Interviewer: The target is the addiction module toxin RelE from Prevotella.

Target sequence: MKWNVEFTKEFLRMAKPLWKRYRSLMDDLDEFRKSLTDDPFQGVVLQPGIRKIRMAIKSKGGGKSKGARIITLTFAVDEEKAKVVLLLIYDHNQADTVDRKMVKIVAQRLGYDVDDLQDEGKTK

Starting minibinder: MTNDEVVRFILNPETSLDEIERVLEQLPIEDIFEVYFRVKERIGDNPRFAAIKKAFEAVLDRKARRQ

The predicted pose of the binder on its target:
């Protein structure tokens, strides 16, 4: 199954300062997107349909543990199509934890209701 | 031009690299990111993408230096 990966405007806005510091970021995000199209069920589940996934930033070094954190939403579009929405990105050292209220506020601003996420993008 | 129109313009094989850079210069960095990912998704394994990618990088580098 191939998942549709969507970059949100908020995600890209947050990516800009990271890219200015770490110029590999565009290539890193290309690789990350390809990984998600094959399998979006990575990282830590914060709640049904919301994940925090680590991504290495090649030009920063230190692998995934010292790289970026990306918050994703996953949900089914229909029985055979699923969608992964890239909601937030930040350097691992910019925040120790991701506040669930911040995730909900950003998602709602972009038109997503995270309280309605019941599936992780698979119905069978 | 909208980001959709920019993507189609870049994918047109008759569009020169100079024209690509000129259009990208008019966009905020965040929109250049969006256009980049959409072009890469649609162009697939086309060898033209290597030159297009260099045009994106040149514009992004110039914009980063102005800030």
């Amino acid at each position: 199954m191939k998942w549709n990966v969507e970059f949100t405007k908020e995600f890209l806005r947050m990516a800009k300062p990271l890219w200015k510091r770490y110029r590999s970021l565009m290539d890193d995000l290309d690789e990350f997107r390809k990984s998600l199209t094959d399998d979006p069920f990575q990282g830590v589940v914060l709640q049904p349909g919301i994940r925090k996934i680590r991504m290495a930033i090649k030009s920063k070094g230190g692998g995934k543990s010292k790289g970026a954190r990306i918050i994703t939403l996953t949900f089914a579009v229909d029985e055979e199509k699923a969608k992964v929405v890239l909601l937030l990105i930040y350097d691992h050292n910019q925040a120790d934890t991701v506040d669930r209220k911040m995730v909900k506020i950003v998602a709602q601003r972009l038109g997503y209701d995270v309280d309605d996420l019941q599936d992780e993008g698979k119905t069978k | 031009m909208t980001n959709d129109e920019v993507v189609r313009f870049i994918l047109n094989p008759e569009t020169s690299l100079d024209e690509i850079e000129r259009v990208l210069e008019q966009l905020p960095i965040e929109d250049i990111f969006e256009v980049y990912f959409r072009v890469k998704e649609r162009i697939g394994d086309n060898p033209r993408f290597a030159a297009i990618k260099k045009a994106f990088e040149a514009v992004l580098d110039r914009k980063a230096r102005r800030q």

Designer: Every structure and binding outcome here comes from computation, with no measurement behind it.

Interviewer: The first variant is F37I, in the binder's third helix. What does the phenylalanine touch, and what happens?

Designer: It rests against target F7, M26, L29, D30 and R33, with a backbone hydrogen bond to R33. With the edit, computed binding goes down. Isoleucine reaches only F7 and M26, and new polar links from neighbouring binder residues apparently cannot make up the loss. The starting design remains the baseline.

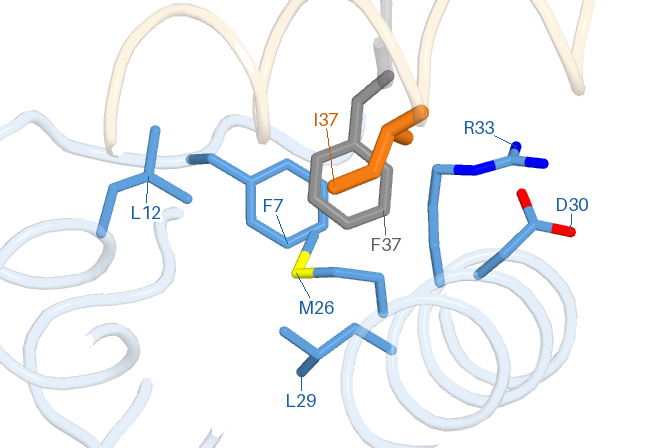
F37I near target F7, M26, L29, D30 and R33, with the old side chain gray, the new one orange and target residues blue. Only one of the repeated predictions is pictured each time, with dashes for its possible hydrogen bonds; the text goes by what most predictions agree on, which may be fewer bonds.

Interviewer: Binder I29, in the same helix, lies against target K16 and W19. What about I29R?

Designer: Predicted affinity decreases sharply, and no reliable pose emerges. Arginine brings positive charge to a greasy contact beside the target's lysine, which probably explains it.

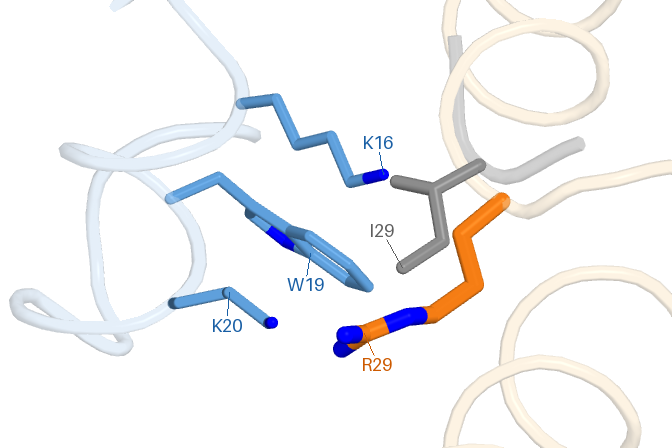
I29R beside target K16, W19 and K20.

Interviewer: In the fourth helix, binder L60 also touches target W19. How does L60I fare?

Designer: The modelled interface deteriorates badly, leaving the binder's placement uncertain. Leucine and isoleucine differ only in branching, and the contacts don't explain so large an effect.

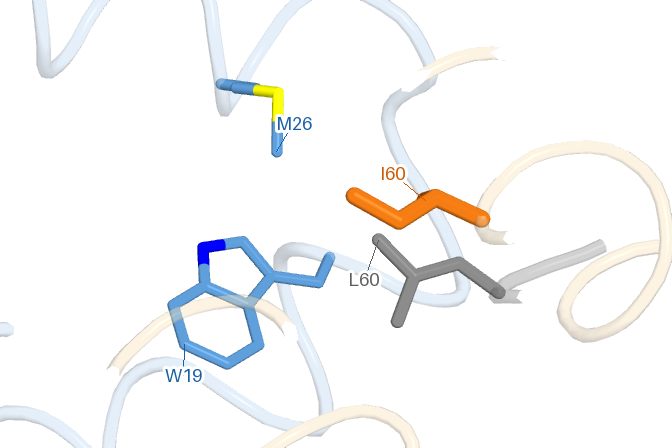
L60I with target W19 and M26.

Interviewer: K53D and A64M come together in that helix. Binder K53 forms a salt bridge with target D27, and A64 sits against target W19.

Designer: The modelled interaction gets much weaker, with no dependable pose. Aspartate could repel D27 and methionine could crowd W19, but the two effects can't be separated.

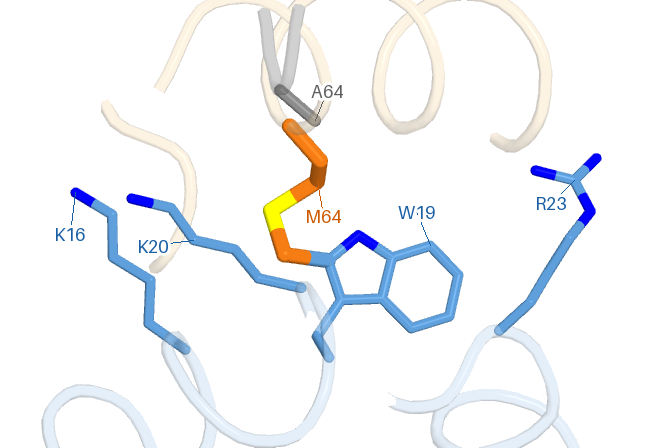
A64M among target K16, W19, K20 and R23.

Interviewer: What does L60M do to the leucine's contact with target W19?

Designer: Computed binding goes down. Methionine still meets W19 and also reaches target M26, but binder F37 loses its backbone hydrogen bond to target R33. The longer side chain may nudge the binder out of position.

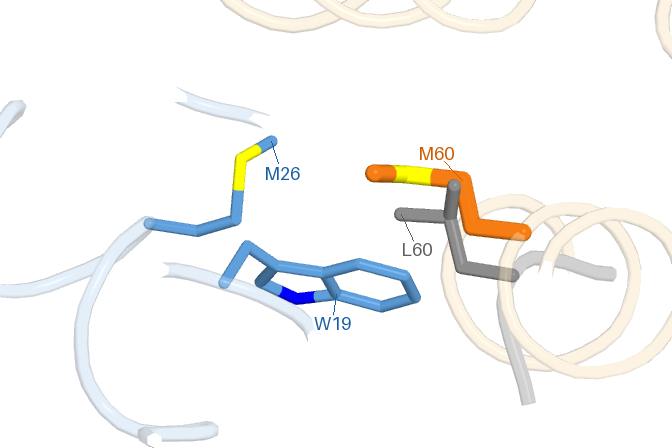
L60M with target W19 and M26.

Interviewer: Binder E30 lies along target L12, R13 and K16, forming a salt bridge with K16. And with E30K?

Designer: There is a large decrease in predicted affinity, and the pose becomes unreliable. A lysine facing the target's arginine and lysine likely turns attraction into repulsion.

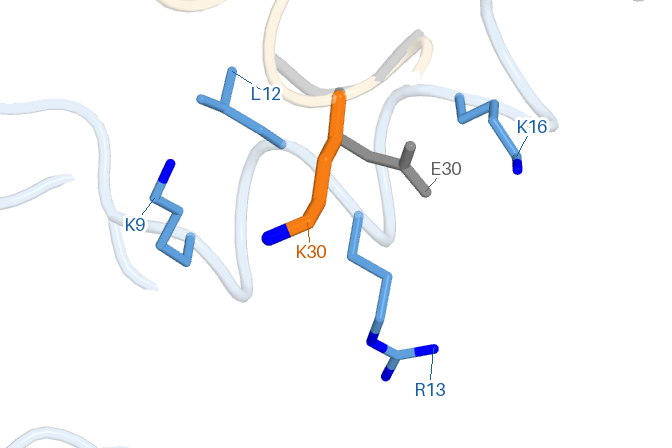
E30K laid onto the earlier design's pose, near target K9, L12, R13 and K16.

Interviewer: F37M replaces the ring that spans target F7, M26, L29, D30 and R33. How does that go?

Designer: The modelled interface deteriorates severely. Methionine keeps most of those neighbours but loses R33, including the hydrogen bond, while binder E41 now leans on R33. A flexible chain may seat poorly here, though the contacts don't account for a drop larger than isoleucine's.

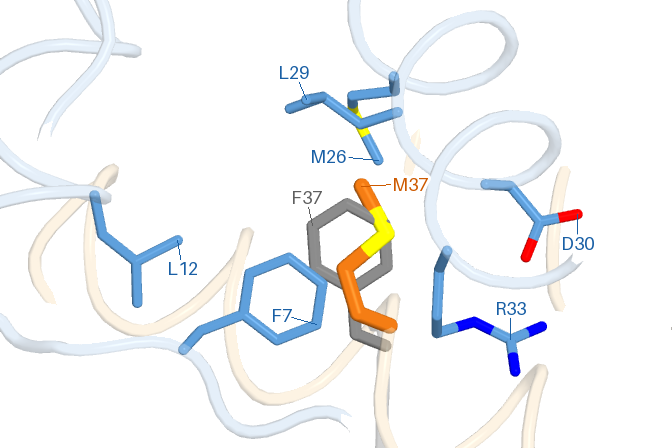
F37M among target F7, L12, M26, L29, D30 and R33.

Interviewer: E34K and K40E swap charges in the third helix. Binder E34 pairs with target K9, and binder K40 touches target D30.

Designer: Computed binding goes down steeply, and no trustworthy pose remains. Each edit puts like charges face to face, so either or both could be responsible.

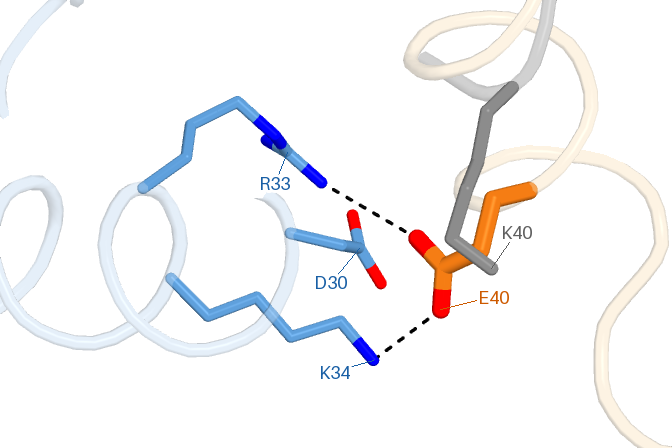
K40E near target D30, R33 and K34.

Interviewer: What if L60P puts proline where the binder's leucine meets target W19?

Designer: The modelled interaction gets weaker. Proline touches target W19 and K20, and the pose shifts. Binder Y36 and K40 gain links to target D27, but binder F33 leaves target K16, binder F37 leaves target M26, and binder D31 loses its salt bridge to target K9. A proline inside the helix may distort it.

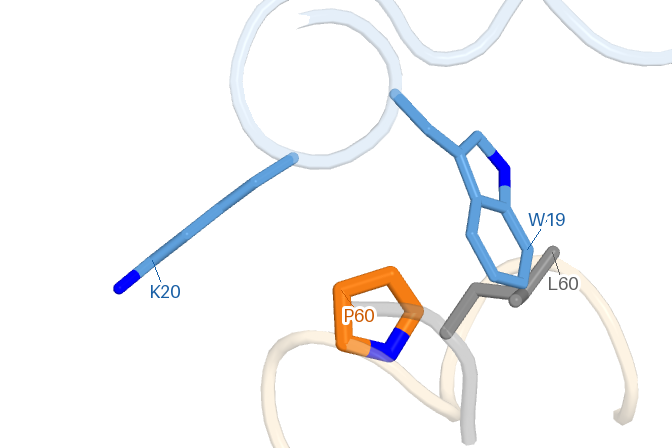
L60P near target W19 and K20, with the old binder laid onto the new pose.

Interviewer: Binder E41, in the third helix, only grazes target R33. What comes of E41F?

Designer: Predicted affinity decreases greatly. The new ring does lie against R33, but binder F37 loses both its packing and its hydrogen bond there. One contact seems to displace a more useful one.

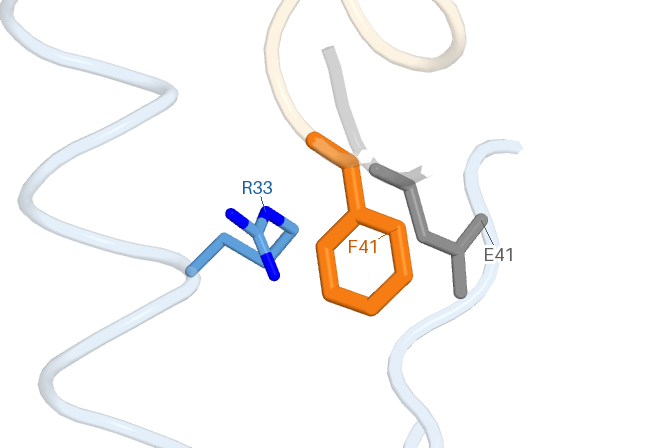
E41F beside target R33.

Interviewer: Take F37E with L60F. Binder F37 covers the patch around target F7 and L29, while L60 meets target W19.

Designer: The modelled interface deteriorates drastically, with no settled pose. Burying glutamate in a greasy patch beside target D30 should be costly, and phenylalanine may crowd W19. Neither edit is tested alone.

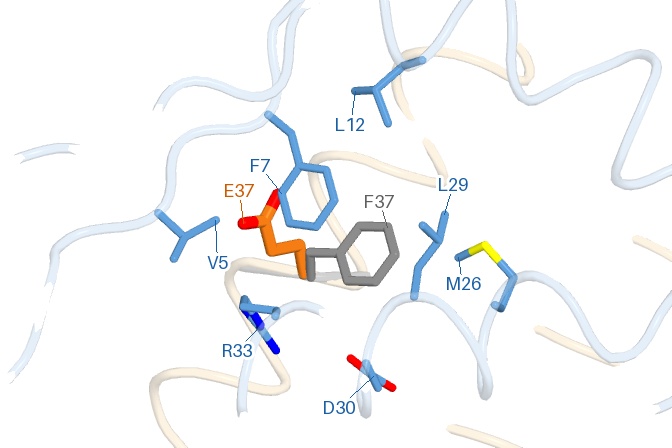
F37E laid onto the earlier design's pose, with target V5, F7, L12, M26, L29, D30 and R33.

Interviewer: Now E30P with D61E. Binder E30 touches target L12 and R13 and pairs with K16, while D61, in the fourth helix, pairs with target R23.

Designer: The modelled interface improves, and this becomes the baseline. Proline keeps the packing on L12, R13 and K16 without the salt bridge, and E61 still pairs with R23. Binder Q67 gains a hydrogen bond to target K16, while binder D31 loses target K9. Proline may steady the start of its helix, or glutamate may reach R23 more comfortably; the credit can't be divided.

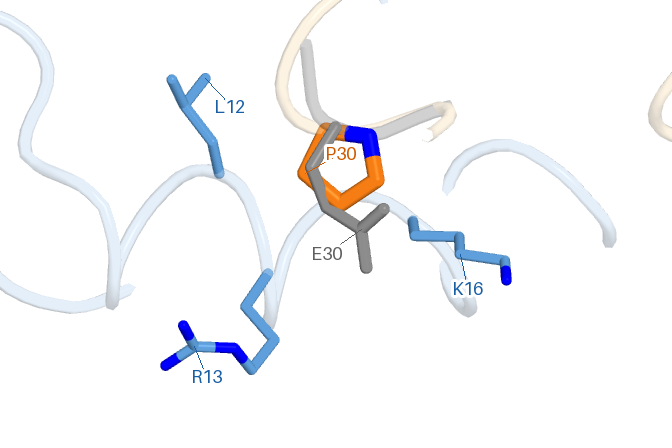
E30P against target L12, R13 and K16.

Interviewer: On that baseline, F37L replaces the phenylalanine touching target F7, M26, L29, D30 and R33. What follows?

Designer: Computed binding goes up, so F37L joins the baseline. Leucine keeps F7, L29, D30 and the backbone hydrogen bond to R33, which isoleucine and methionine both lose in the starting design. Binder E41 now packs and forms a salt bridge with target R33, and binder Y36 hydrogen-bonds to target D27, although binder F33 leaves target L12. Leucine's shape plausibly fits the patch while letting its neighbours settle.

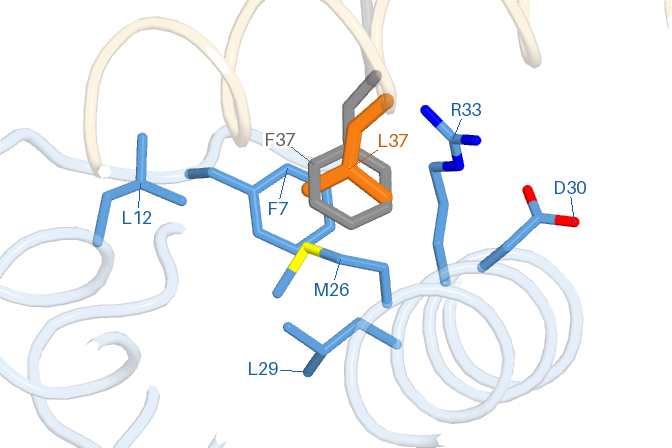
F37L among target F7, L12, M26, L29, D30 and R33.

Interviewer: Binder P30 now rests on target L12 and R13. What does P30L give?

Designer: A much weaker modelled interaction, and no convincing pose. Leucine is also nonpolar, so greasiness alone seems insufficient. Proline's compact shape or backbone constraint may matter.

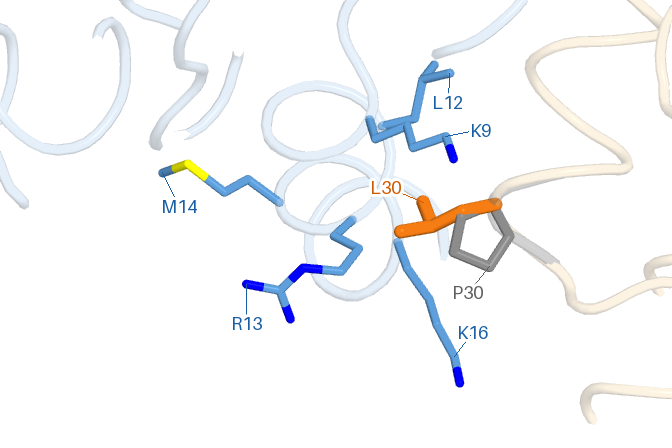
P30L laid onto the earlier design's pose, near target K9, L12, R13, M14 and K16.

Interviewer: Binder E14 sits in a loop and has no lasting contact with the target. How about E14A?

Designer: Predicted affinity is essentially unchanged. Alanine makes no steady contact either, as expected away from the interface. The baseline keeps E14.

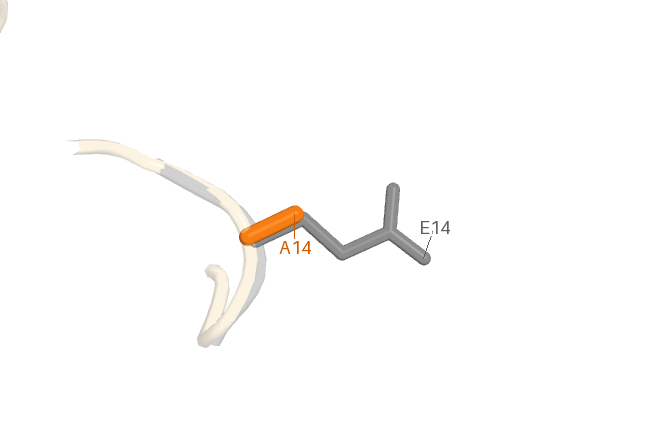
E14A, with no target residue close enough to be drawn.

Interviewer: F33I comes with I52V. Binder F33 lies against target A15, K16, W19 and M26, while I52, in the fourth helix, has no steady target contact.

Designer: Computed binding goes far down. The new isoleucine touches target L12, A15 and M26 but misses K16 and W19. Binder L37 loses its hydrogen bond to target R33, and binder E61 its salt bridge to target R23. Losing the broad ring is the likelier cause, though V52, still clear of the target, could disturb the binder's own packing.

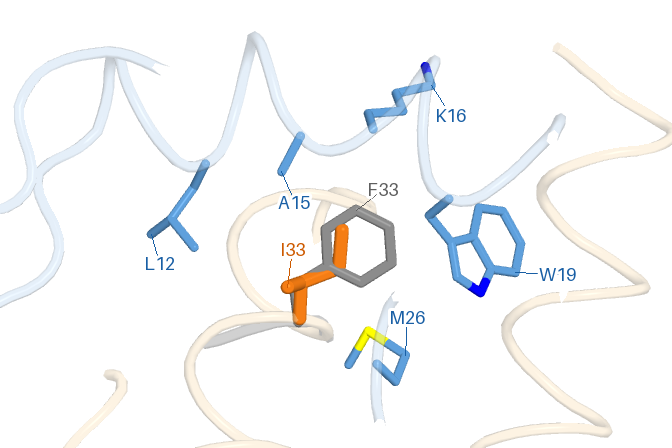
F33I among target L12, A15, K16, W19 and M26.

Interviewer: And L60V, where the binder's leucine leans on target W19?

Designer: The modelled interaction stays about as strong, and the baseline stands. Valine keeps W19 while the pose shifts. Binder P30 gains target K9, binder I29 loses target K16, and binder F33 trades target A15 and K16 for F7 and L12. These changes seem to cancel. Valine branches like isoleucine, so branching alone is unlikely to explain L60I, though the baselines differ.

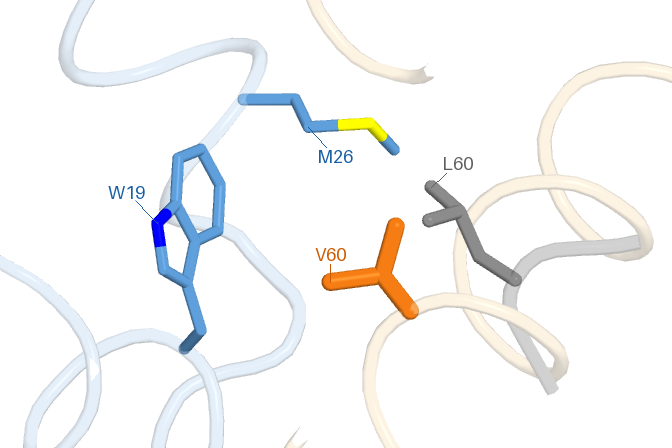
L60V with target W19 and M26.

Interviewer: Consider E34Y with K40A. Binder E34 now touches target L12, and binder K40 pairs with target D30 while sitting near the like charge of target K34.

Designer: Computed binding holds about level, and neither edit is kept. Tyrosine still touches L12, while alanine scarcely reaches D30. The hydrogen bond and salt bridge to target R33 disappear, as does binder Q67's bond to target K16. Relief of the lysine repulsion might offset those losses, but the pairing leaves that uncertain.

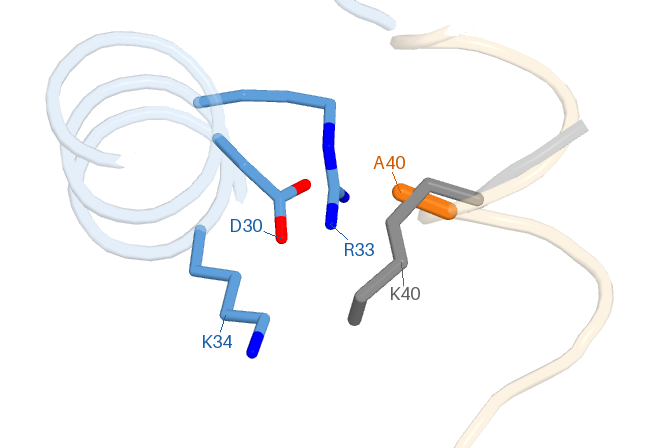
K40A near target D30, R33 and K34.

Interviewer: Which design comes out best overall?

Designer: The one carrying E30P, F37L and D61E. Its predicted affinity is far higher than the start's, and its interface is confidently modelled.

Final sequence: MTNDEVVRFILNPETSLDEIERVLEQLPIPDIFEVYLRVKERIGDNPRFAAIKKAFEAVLERKARRQ

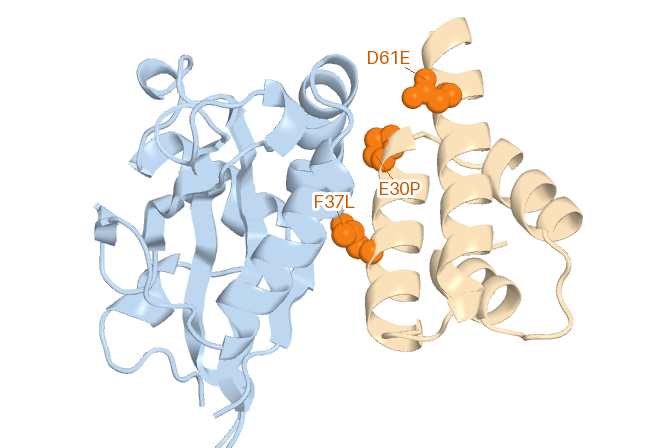
The final complex, with the target pale blue, the binder pale orange and side chains that differ from the start as orange spheres.

Interviewer: What does this target want from a binder?

Designer: The predictions favor a closely fitted nonpolar centre, presented by the binder's third and fourth helices. That means leucine at binder position 37 against target F7 and L29, and probably an aromatic ring at 33 across target A15, K16, W19 and M26. Binder I29 lies against target K16, and compact P30 against target L12 and R13. Target W19 is best met by leucine or valine at 60, with a small residue at 64 the safer choice.

Around that centre, they favor complementary polar partners: binder E41 for target R33, E61 for target R23, and K53 and Y36 for target D27. Not every such link appears essential, since the variant with E34Y and K40A loses several at little predicted cost.

They disfavor positive charge at binder 29 or 30, leucine at 30, an aromatic ring at 41 and, judging from paired edits, charge reversals that bring like charges together. Even similar side chains need checking, since isoleucine and methionine both lower computed binding at 37 and at 60.